# A nanobody at the surface of a DUF4864 protein

The target is a bacterial DUF4864 domain-containing protein: MNITNSDAIAIRYVIERQLEAFQRDDTLGAFAFASPGIQTQFRTAENFMEMVRVSYPAVYRPRSVLFQNIINIHGKITQPVLLLGPDGVPVKALYVMERQPDITWKINGCVLLPVEAEFN

The starting nanobody, numbered sequentially along its chain: QVQLVESGGGLVQPGGRLRLSCAASGFRFIFFRLQWYRQSPGTERELVAAINPLGDSTDYGDSVKGRFTISRDNAKTTVYLEMNSLKPEDTATYYCSAELLLNEYWGRGTQVTVSS

Modelled complex:
């Protein structure tokens, strides 16, 4: 229910490292931050990466990244991140985070919402 | 525009069979997990069957195992539910659902009624 400041730092770290892994085309590194459920769904890091390239271009190659405050949506710890995609269109990514038994965090979902933006 | 359109429901006698179809459009179908849910009046919606994007892993609700088969045709962007040995307890509205990283799409449902 409540998360600590150290949880918030850990969650941001995970997302930033995955975004960096996408920038380097580090397929195995990016996949490692996905939850066990996502890993099972896609079977291989290569399938996961292909999905991200096609369905999540703003995550794969953001022009800018802005973290917002963590929120709780129906019991799910969620990190909103504003992304400017390679096409210049902003999107709001809701990263749904999953705490692991070893108290680390993995990404269990990424819900994309449009932004009514006046960004430059 | 995202669409999930179920078809194939109807009235059938106990012991009968039906095949439900769900035609999908407006999204990259091949990356989505596909699911069938059902709900009858006075009950909660329950998972009937699910199939991974590659079609290589399936999951079934306990009450339908051995009787129902989920499959998908990625070329036709369609998911199916083959329903055999139907029972009155299978009477419900059946919903098609597609999910990618917790982004969910839902169809409007198709009615299945199993009655003498």
């Amino acid at each position: 229910m409540n998360i600590t400041n150290s949880d918030a730092i850990a969650i941001r770290y995970v997302i930033e490292r995955q975004l960096e892994a996408f920038q380097r085309d580090d397929t195995l590194g990016a996949f490692a931050f996905a939850s066990p459920g996502i890993q099972t769904q896609f079977r291989t890091a290569e399938n996961f990466m292909e999905m991200v390239r096609v369905s999540y271009p703003a995550v794969y190659r953001p022009r800018s990244v802005l973290f917002q405050n963590i929120i709780n949506i129906h019991g799910k710890i969620t990190q909103p991140v504003l992304l400017l995609g390679p096409d210049g269109v902003p999107v709001k990514a809701l990263y749904v985070m999953e705490r692991q038994p070893d108290i680390t965090w993995k990404i269990n979902g990424c819900v994309l919402l449009p932004v009514e933006a006046e960004f430059n | 525009q995202v669409q999930l359109v179920e078809s194939g429901g109807g009235l059938v006698q106990p012991g009968g069979r039906l095949r439900l179809s769900c035609a999908a459009s407006g999204f990259r179908f091949i990356f989505f997990r596909l699911q069938w849910y059902r709900q009858s009046p006075g009950t909660e919606r329950e998972l009937v069957a699910a199939i991974n994007p590659l079609g290589d892993s399936t999951d079934y609700g306990d009450s339908v195992k051995g009787r129902f088969t989920i499959s998908r045709d990625n070329a036709k962007t369609t998911v199916y539910l083959e329903m055999n040995s139907l029972k009155p307890e299978d009477t419900a509205t059946y919903y098609c659902s597609a999910e990618l990283l917790l982004n969910e799409y839902w169809g409007r449902g198709t009615q299945v009624t199993v009655s003498s």

Every structure and binding outcome here is a computed prediction, with no experiment behind it.

## The CDR3 loop and its neighbours

Does L54E/D56Q/L101F make the predicted association with the target less stable? Yes, far less stable.

In the starting binder, CDR3 residue L101 nestles among target I38, M51, Y56, G109 and C110, and its backbone hydrogen bonds to that of C110. In CDR2, L54 rests against target R43 while D56 forms a salt bridge with it. The variant cannot be placed reliably on the target. Removing that salt bridge or crowding the leucine's site with a ring could be responsible.

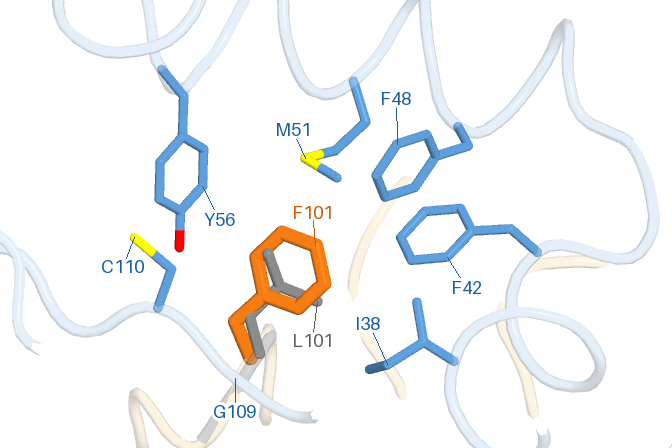
L101F among target I38, F42, M51 and Y56, with the old side chain gray, the new one orange and target residues blue. Each close-up shows one of several predicted models, with close polar atoms joined by dashes; the text goes by what most predictions agree on, which may be fewer bonds.

Is R33T/L102H predicted to bind better than the starting design, worse, or the same? Worse.

In CDR1, T33 turns a glancing contact with target Q41 into a hydrogen bond. In CDR3, L102 lies against target strand residues V96 and G109, whereas H102 keeps only V96. The more polar histidine may suit this patch less well, and the new hydrogen bond does not rescue the pair.

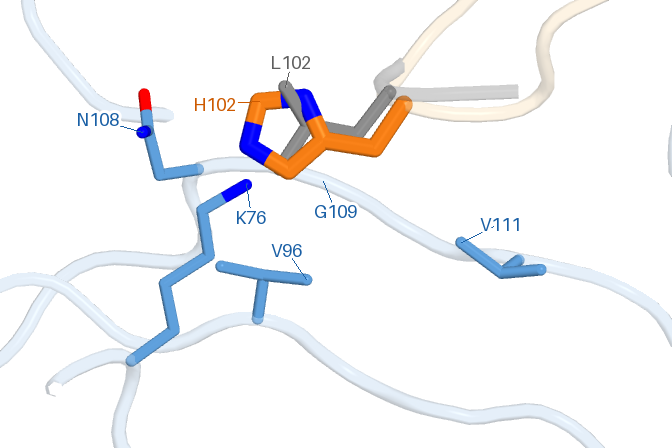
L102H beside target V96, G109 and V111.

What happens to binding with L100V/L101P? Predicted binding decreases sharply.

The binder's L100 normally touches target F42, M51 and Y56, sharing a hydrophobic surface with L101. The variant has no dependable bound structure, but chemistry suggests two problems: valine has a shorter reach, and proline constrains the backbone just where it pairs with target C110.

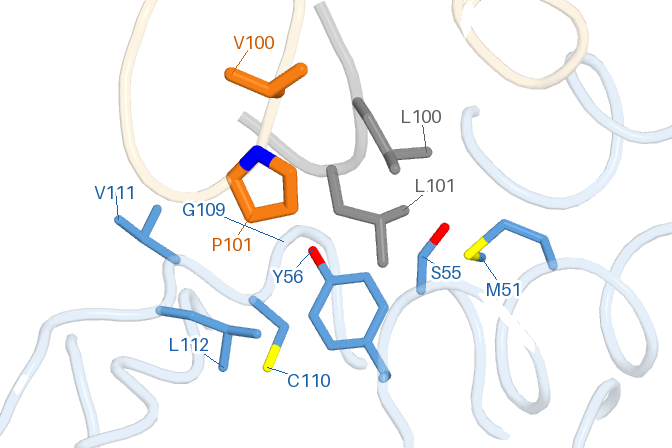
L100V/L101P near target M51, Y56 and C110, with the variant laid onto the earlier design's pose.

Does binding get worse or better with L54W/N103I? Much worse, the prediction says.

CDR3 residue N103 hydrogen bonds to target Y56 and to the backbone of C110 and L112, while leaning on V111. An isoleucine side chain cannot make those bonds. That is a plausible cost, although the variant's placement is uncertain and a bulky tryptophan beside target R43 may also matter.

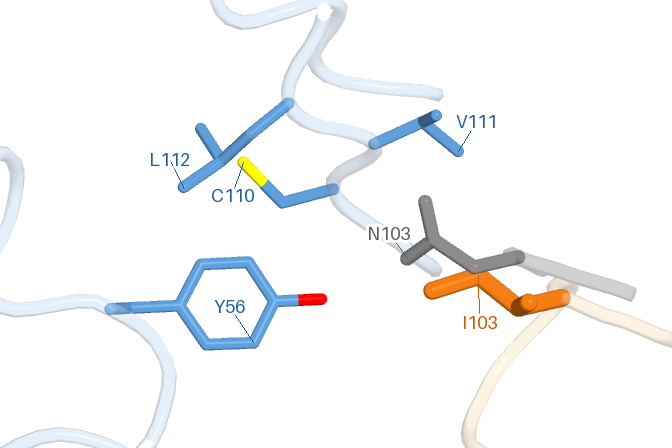
N103I beside target Y56, C110, V111 and L112.

What consequence does P53G/L54Y/L102P have for binding? It is predicted to become far weaker.

The original binder sets P53 against target Q41, L54 against R43, and L102 against V96 and G109. No trustworthy arrangement emerges for the variant. Glycine may loosen CDR2 while proline distorts CDR3, and neither effect can be separated from that of the tyrosine.

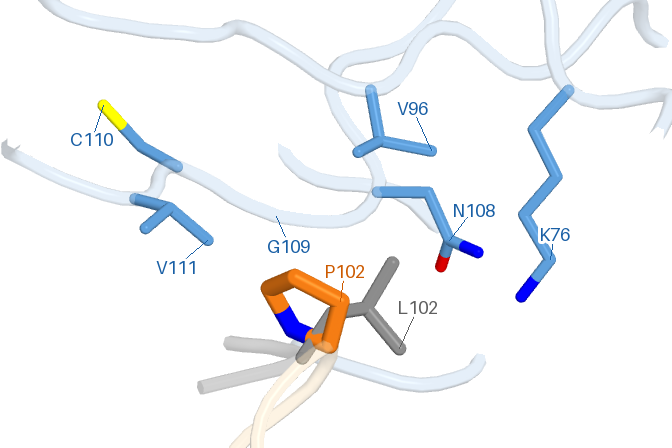
L102P near target V96, G109 and C110.

## Across the target's helices and strands

True or false: F31Y/P53H/E99N boosts predicted affinity? False; it goes down.

In CDR1, Y31 touches the same target helix residues as F31: E50, M51 and V54. Binder position 53 trades target Q41 for F42, and CDR3 position 99 only grazes Q41 before and after. These modest contact changes do not explain the loss.

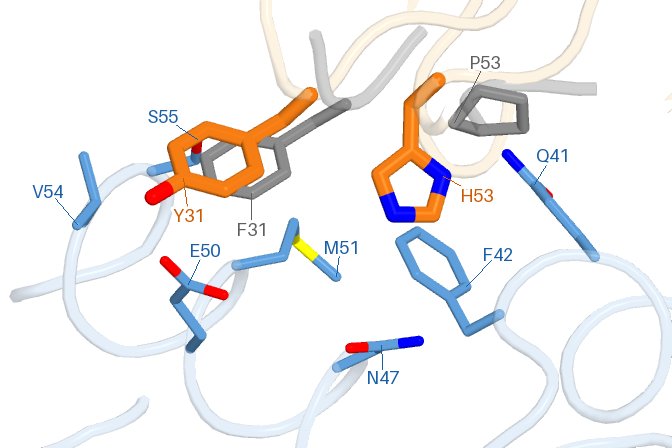
F31Y and P53H with target Q41, F42, E50, M51 and V54.

Does N52Y/L101R destabilize the modelled association? Yes, greatly.

The nanobody adopts a different pose. Its R101 hydrogen bonds to the backbone of target V115, and CDR2 position 52, formerly brushing target T40 and Q41, now meets G88. Burying a charge in the leucine's hydrophobic site would be costly, which may explain the move.

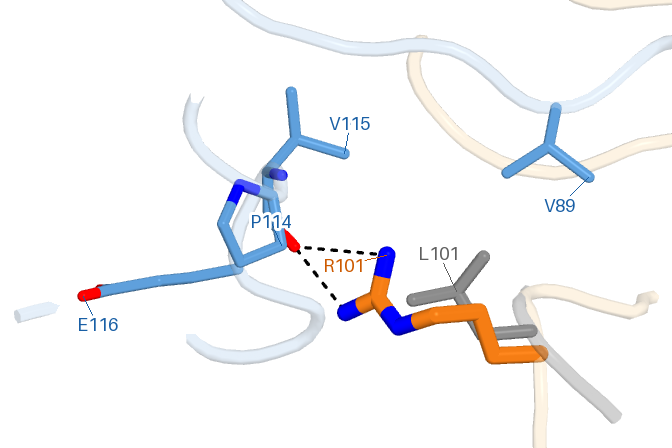
L101R near target V89, P114, V115 and E116, with the old binder laid onto the new pose.

Is P53E/L101Y/L102Y better, worse or the same compared with the starting design? Its predicted binding is far worse.

Both CDR3 leucines become larger, hydroxyl-bearing rings, and the proline beside target Q41 becomes an acid. The new contacts cannot be read with confidence. Adjacent tyrosines may be hard to fit where the leucines meet target I38, M51 and V96.

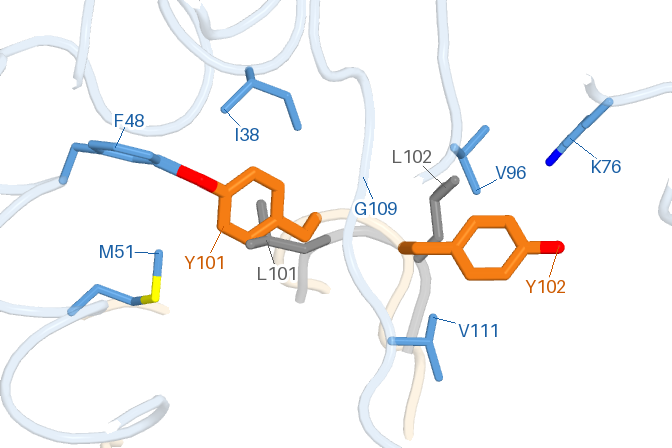
L101Y and L102Y among target I38, M51, V96 and G109.

If F31I/L54N/S57D is introduced, what happens to binding? It is expected to fall steeply.

The binder gives up its ring against target E50, M51 and V54, and its leucine against R43. CDR2 residue S57 only skims that arginine. An aspartate there might attract it, but no convincing complex forms to show this. Lost nonpolar contact is one possible cause.

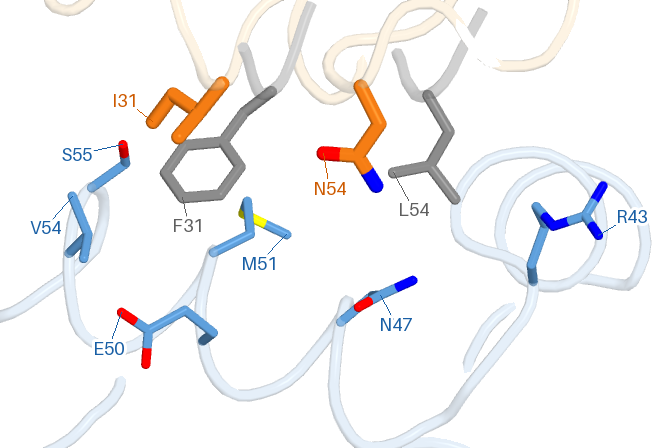
F31I and L54N with target R43, E50, M51 and V54.

Does N52R/L54G/L101V make binding worse or better? Far worse, according to the prediction.

With the binding geometry unresolved, the reasons are guesses. Valine may underfill the binder's L101 site between target I38, M51 and Y56. Glycine removes the side chain resting on target R43, and the binder's new R52 adds positive charge in the same neighbourhood.

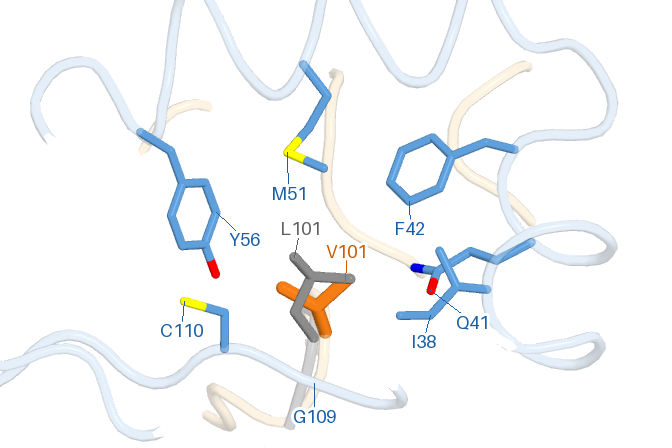
L101V among target I38, M51, Y56 and C110.

What does N52A/L102I do to binding? Computed binding becomes far weaker.

Both replacements look mild: binder N52 hardly reaches target T40 and Q41, and isoleucine is an isomer of the leucine lying on target V96 and G109. Yet the variant finds no reliable fit. Branching nearer the backbone may disturb CDR3, or N52 may support CDR2's shape, but the contacts leave this open.

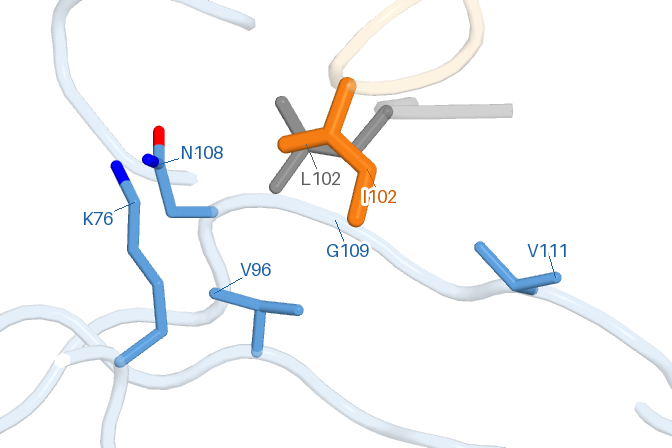
L102I beside target V96, N108 and G109.

True or false: E99R/L100F/N103Y raises the expected affinity? False; it drops a long way.

This CDR3 variant reverses a charge near target Q41, enlarges the leucine facing F42, M51 and Y56, and removes the asparagine that bonds to the target backbone. Its position on the target is uncertain, with crowding and lost hydrogen bonds both plausible causes. The starting design remains the best design so far.

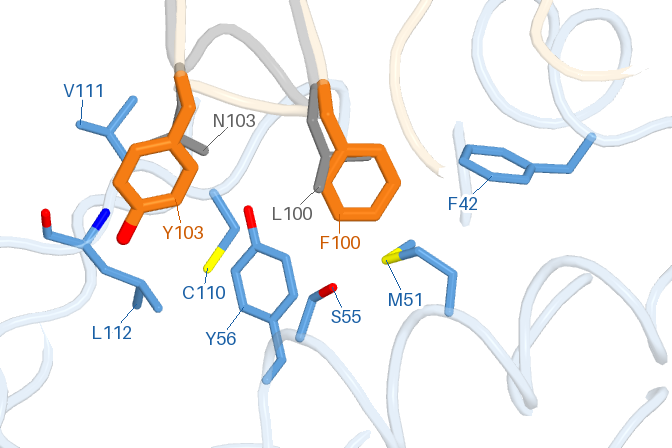
L100F and N103Y near target F42, Y56 and L112, with the variant laid onto the earlier design's pose.

## CDR1 and CDR2 around target E50 and R43

Does R28V/I30R make the predicted association less stable? No, it becomes more stable.

In CDR1, I30 has no lasting contact with the target, whereas R30 forms a salt bridge with target helix residue E50. Meanwhile binder R28, which lies against target V54, becomes a valine that only brushes V54 and S55. The new charge pair is the likeliest benefit, though neither replacement is tested alone. Both are carried forward.

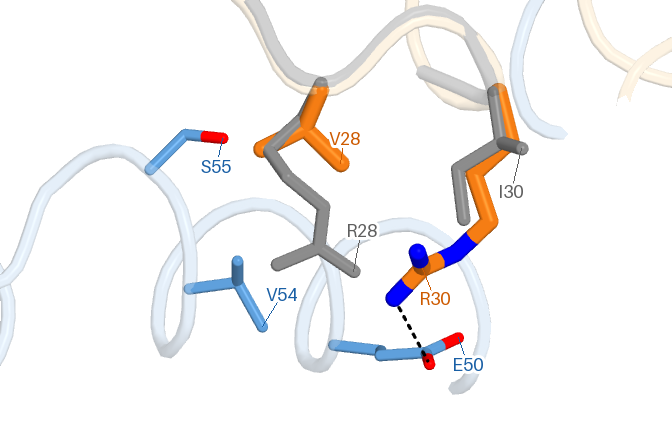
R28V and I30R beside target E50, V54 and S55.

Is L54F/G55D/D56G better, worse or the same against this new best design so far? Its predicted binding is better.

The acid in CDR2 effectively moves one place along: D55 lies against target R43 and takes over the salt bridge, while G56 makes no persistent contact. Binder position 54 leaves R43 and sets its new ring against target F42 and N47.

Other binder residues adjust. N52 gains a hydrogen bond to the backbone of target Q41, S57 gains one to R43, and L101 reaches F42, although P53 loses its contact with Q41. The loop appears to fit better as a unit, and all three replacements join the best design so far.

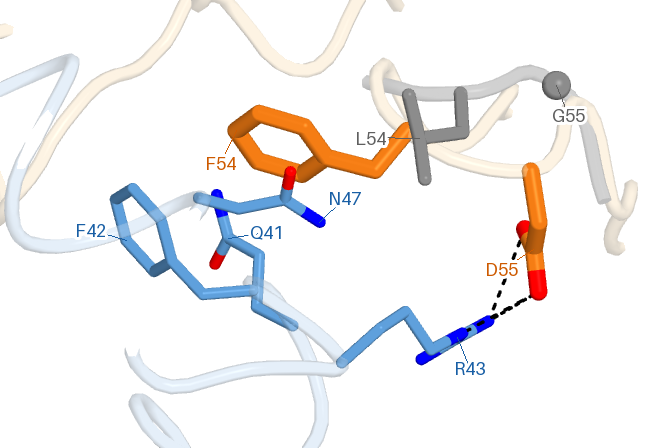
L54F and G55D with target Q41, F42, R43 and N47.

## The surface around target F42 and M51

What happens to binding when R30L/F54I is added? Predicted binding decreases substantially.

Binder L30 loses the salt bridge to target E50 and finds no steady substitute. I54 still touches target F42 and N47, but binder L100 and L101 both lose F42, and D55 fits less closely against R43. L100 does pick up target Y56. The result fits a role for both the charge pair and the ring, without separating them.

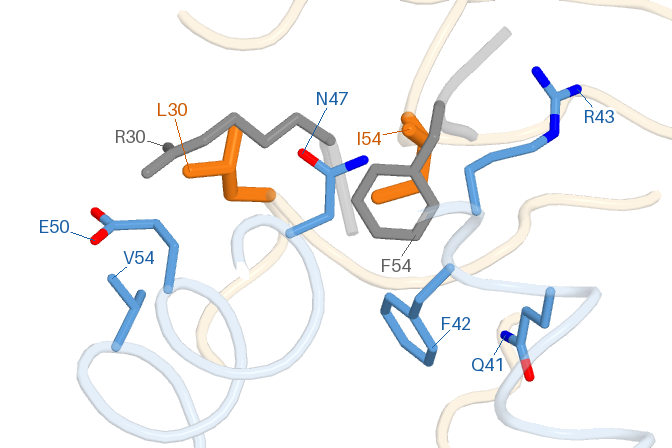
R30L and F54I with target F42, N47 and E50.

Does binding get worse or better with F31E/L101M? It is predicted to get much worse.

Binder M101 keeps the leucine's contacts and backbone hydrogen bond, and adds packing against target F48 and C110. E31, however, retains only target M51, losing E50 and V54. Swapping a ring for an acid near target E50 may be the main cost, though methionine's extra contacts do not prove it harmless.

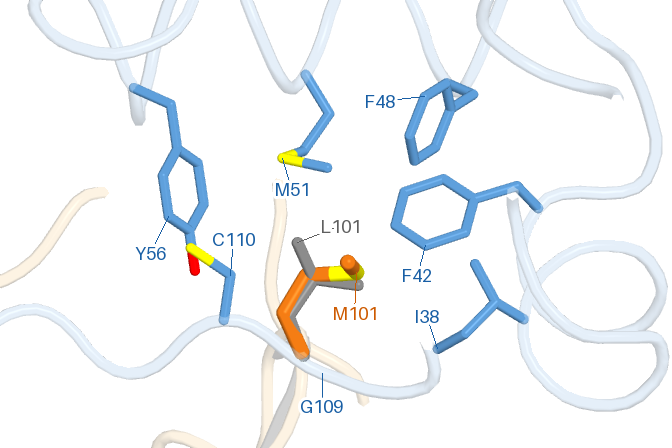
L101M among target I38, F42, F48, M51 and C110.

What consequence does F31N/F54S have for binding? Modelled binding becomes far weaker.

Binder N31 keeps target M51 and hydrogen bonds to S55, but loses E50 and V54. Binder S54 scarcely reaches target F42 and N47. Elsewhere in the binder, N52 loses its bond to target Q41 and L101 loses F42, while P53 gains F42 and L100 gains Y56. Small polar side chains seem unable to replace the broad surfaces of the two rings.

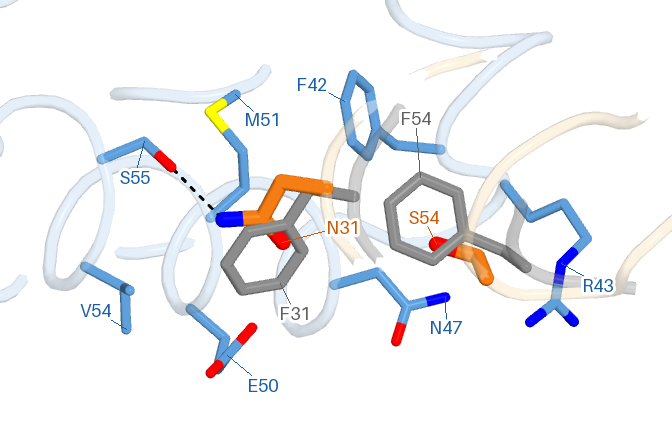
F31N and F54S with target F42, N47, M51 and S55.

## The whole interface

The best design overall carries R28V/I30R/L54F/G55D/D56G. It has a confidently modelled interface and is predicted to bind far better than the starting nanobody.

Its sequence: QVQLVESGGGLVQPGGRLRLSCAASGFVFRFFRLQWYRQSPGTERELVAAINPFDGSTDYGDSVKGRFTISRDNAKTTVYLEMNSLKPEDTATYYCSAELLLNEYWGRGTQVTVSS

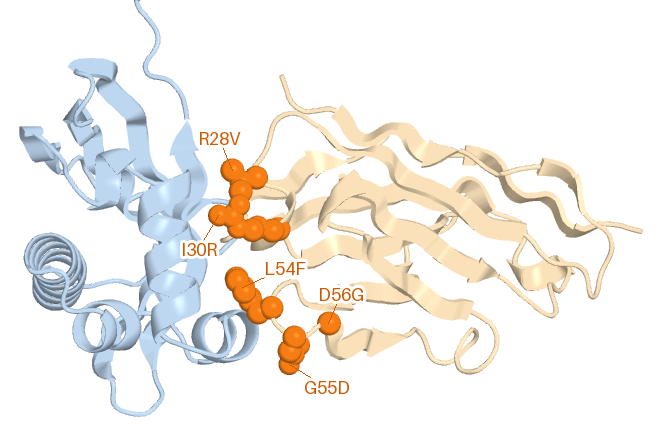
The final complex, with the target pale blue, the binder pale orange and the side chains that differ from the start as orange spheres.

The predictions favor a hydrophobic CDR3 with a polar anchor. Binder L100 and L101 cover the target surface around F42 and M51, with L101 also pairing its backbone with target C110. Binder L102 lies on target V96 and G109, and N103 supplies a small amide for hydrogen bonds to target Y56 and the nearby backbone.

In each of the other loops, they favor an aromatic ring next to a complementary charge. CDR1 places F31 against target E50, M51 and V54, with R30 pairing with E50. CDR2 places F54 against target F42 and N47, with D55 pairing with R43 and N52 and S57 adding hydrogen bonds.

The changes to avoid, on these predictions, are prolines, charges, rings or altered branching at the CDR3 leucines, loss of the amide at binder position 103, small polar or acidic substitutes for the two rings, and removal of either salt bridge. Every variant combines replacements, so these preferences for single positions remain inferences.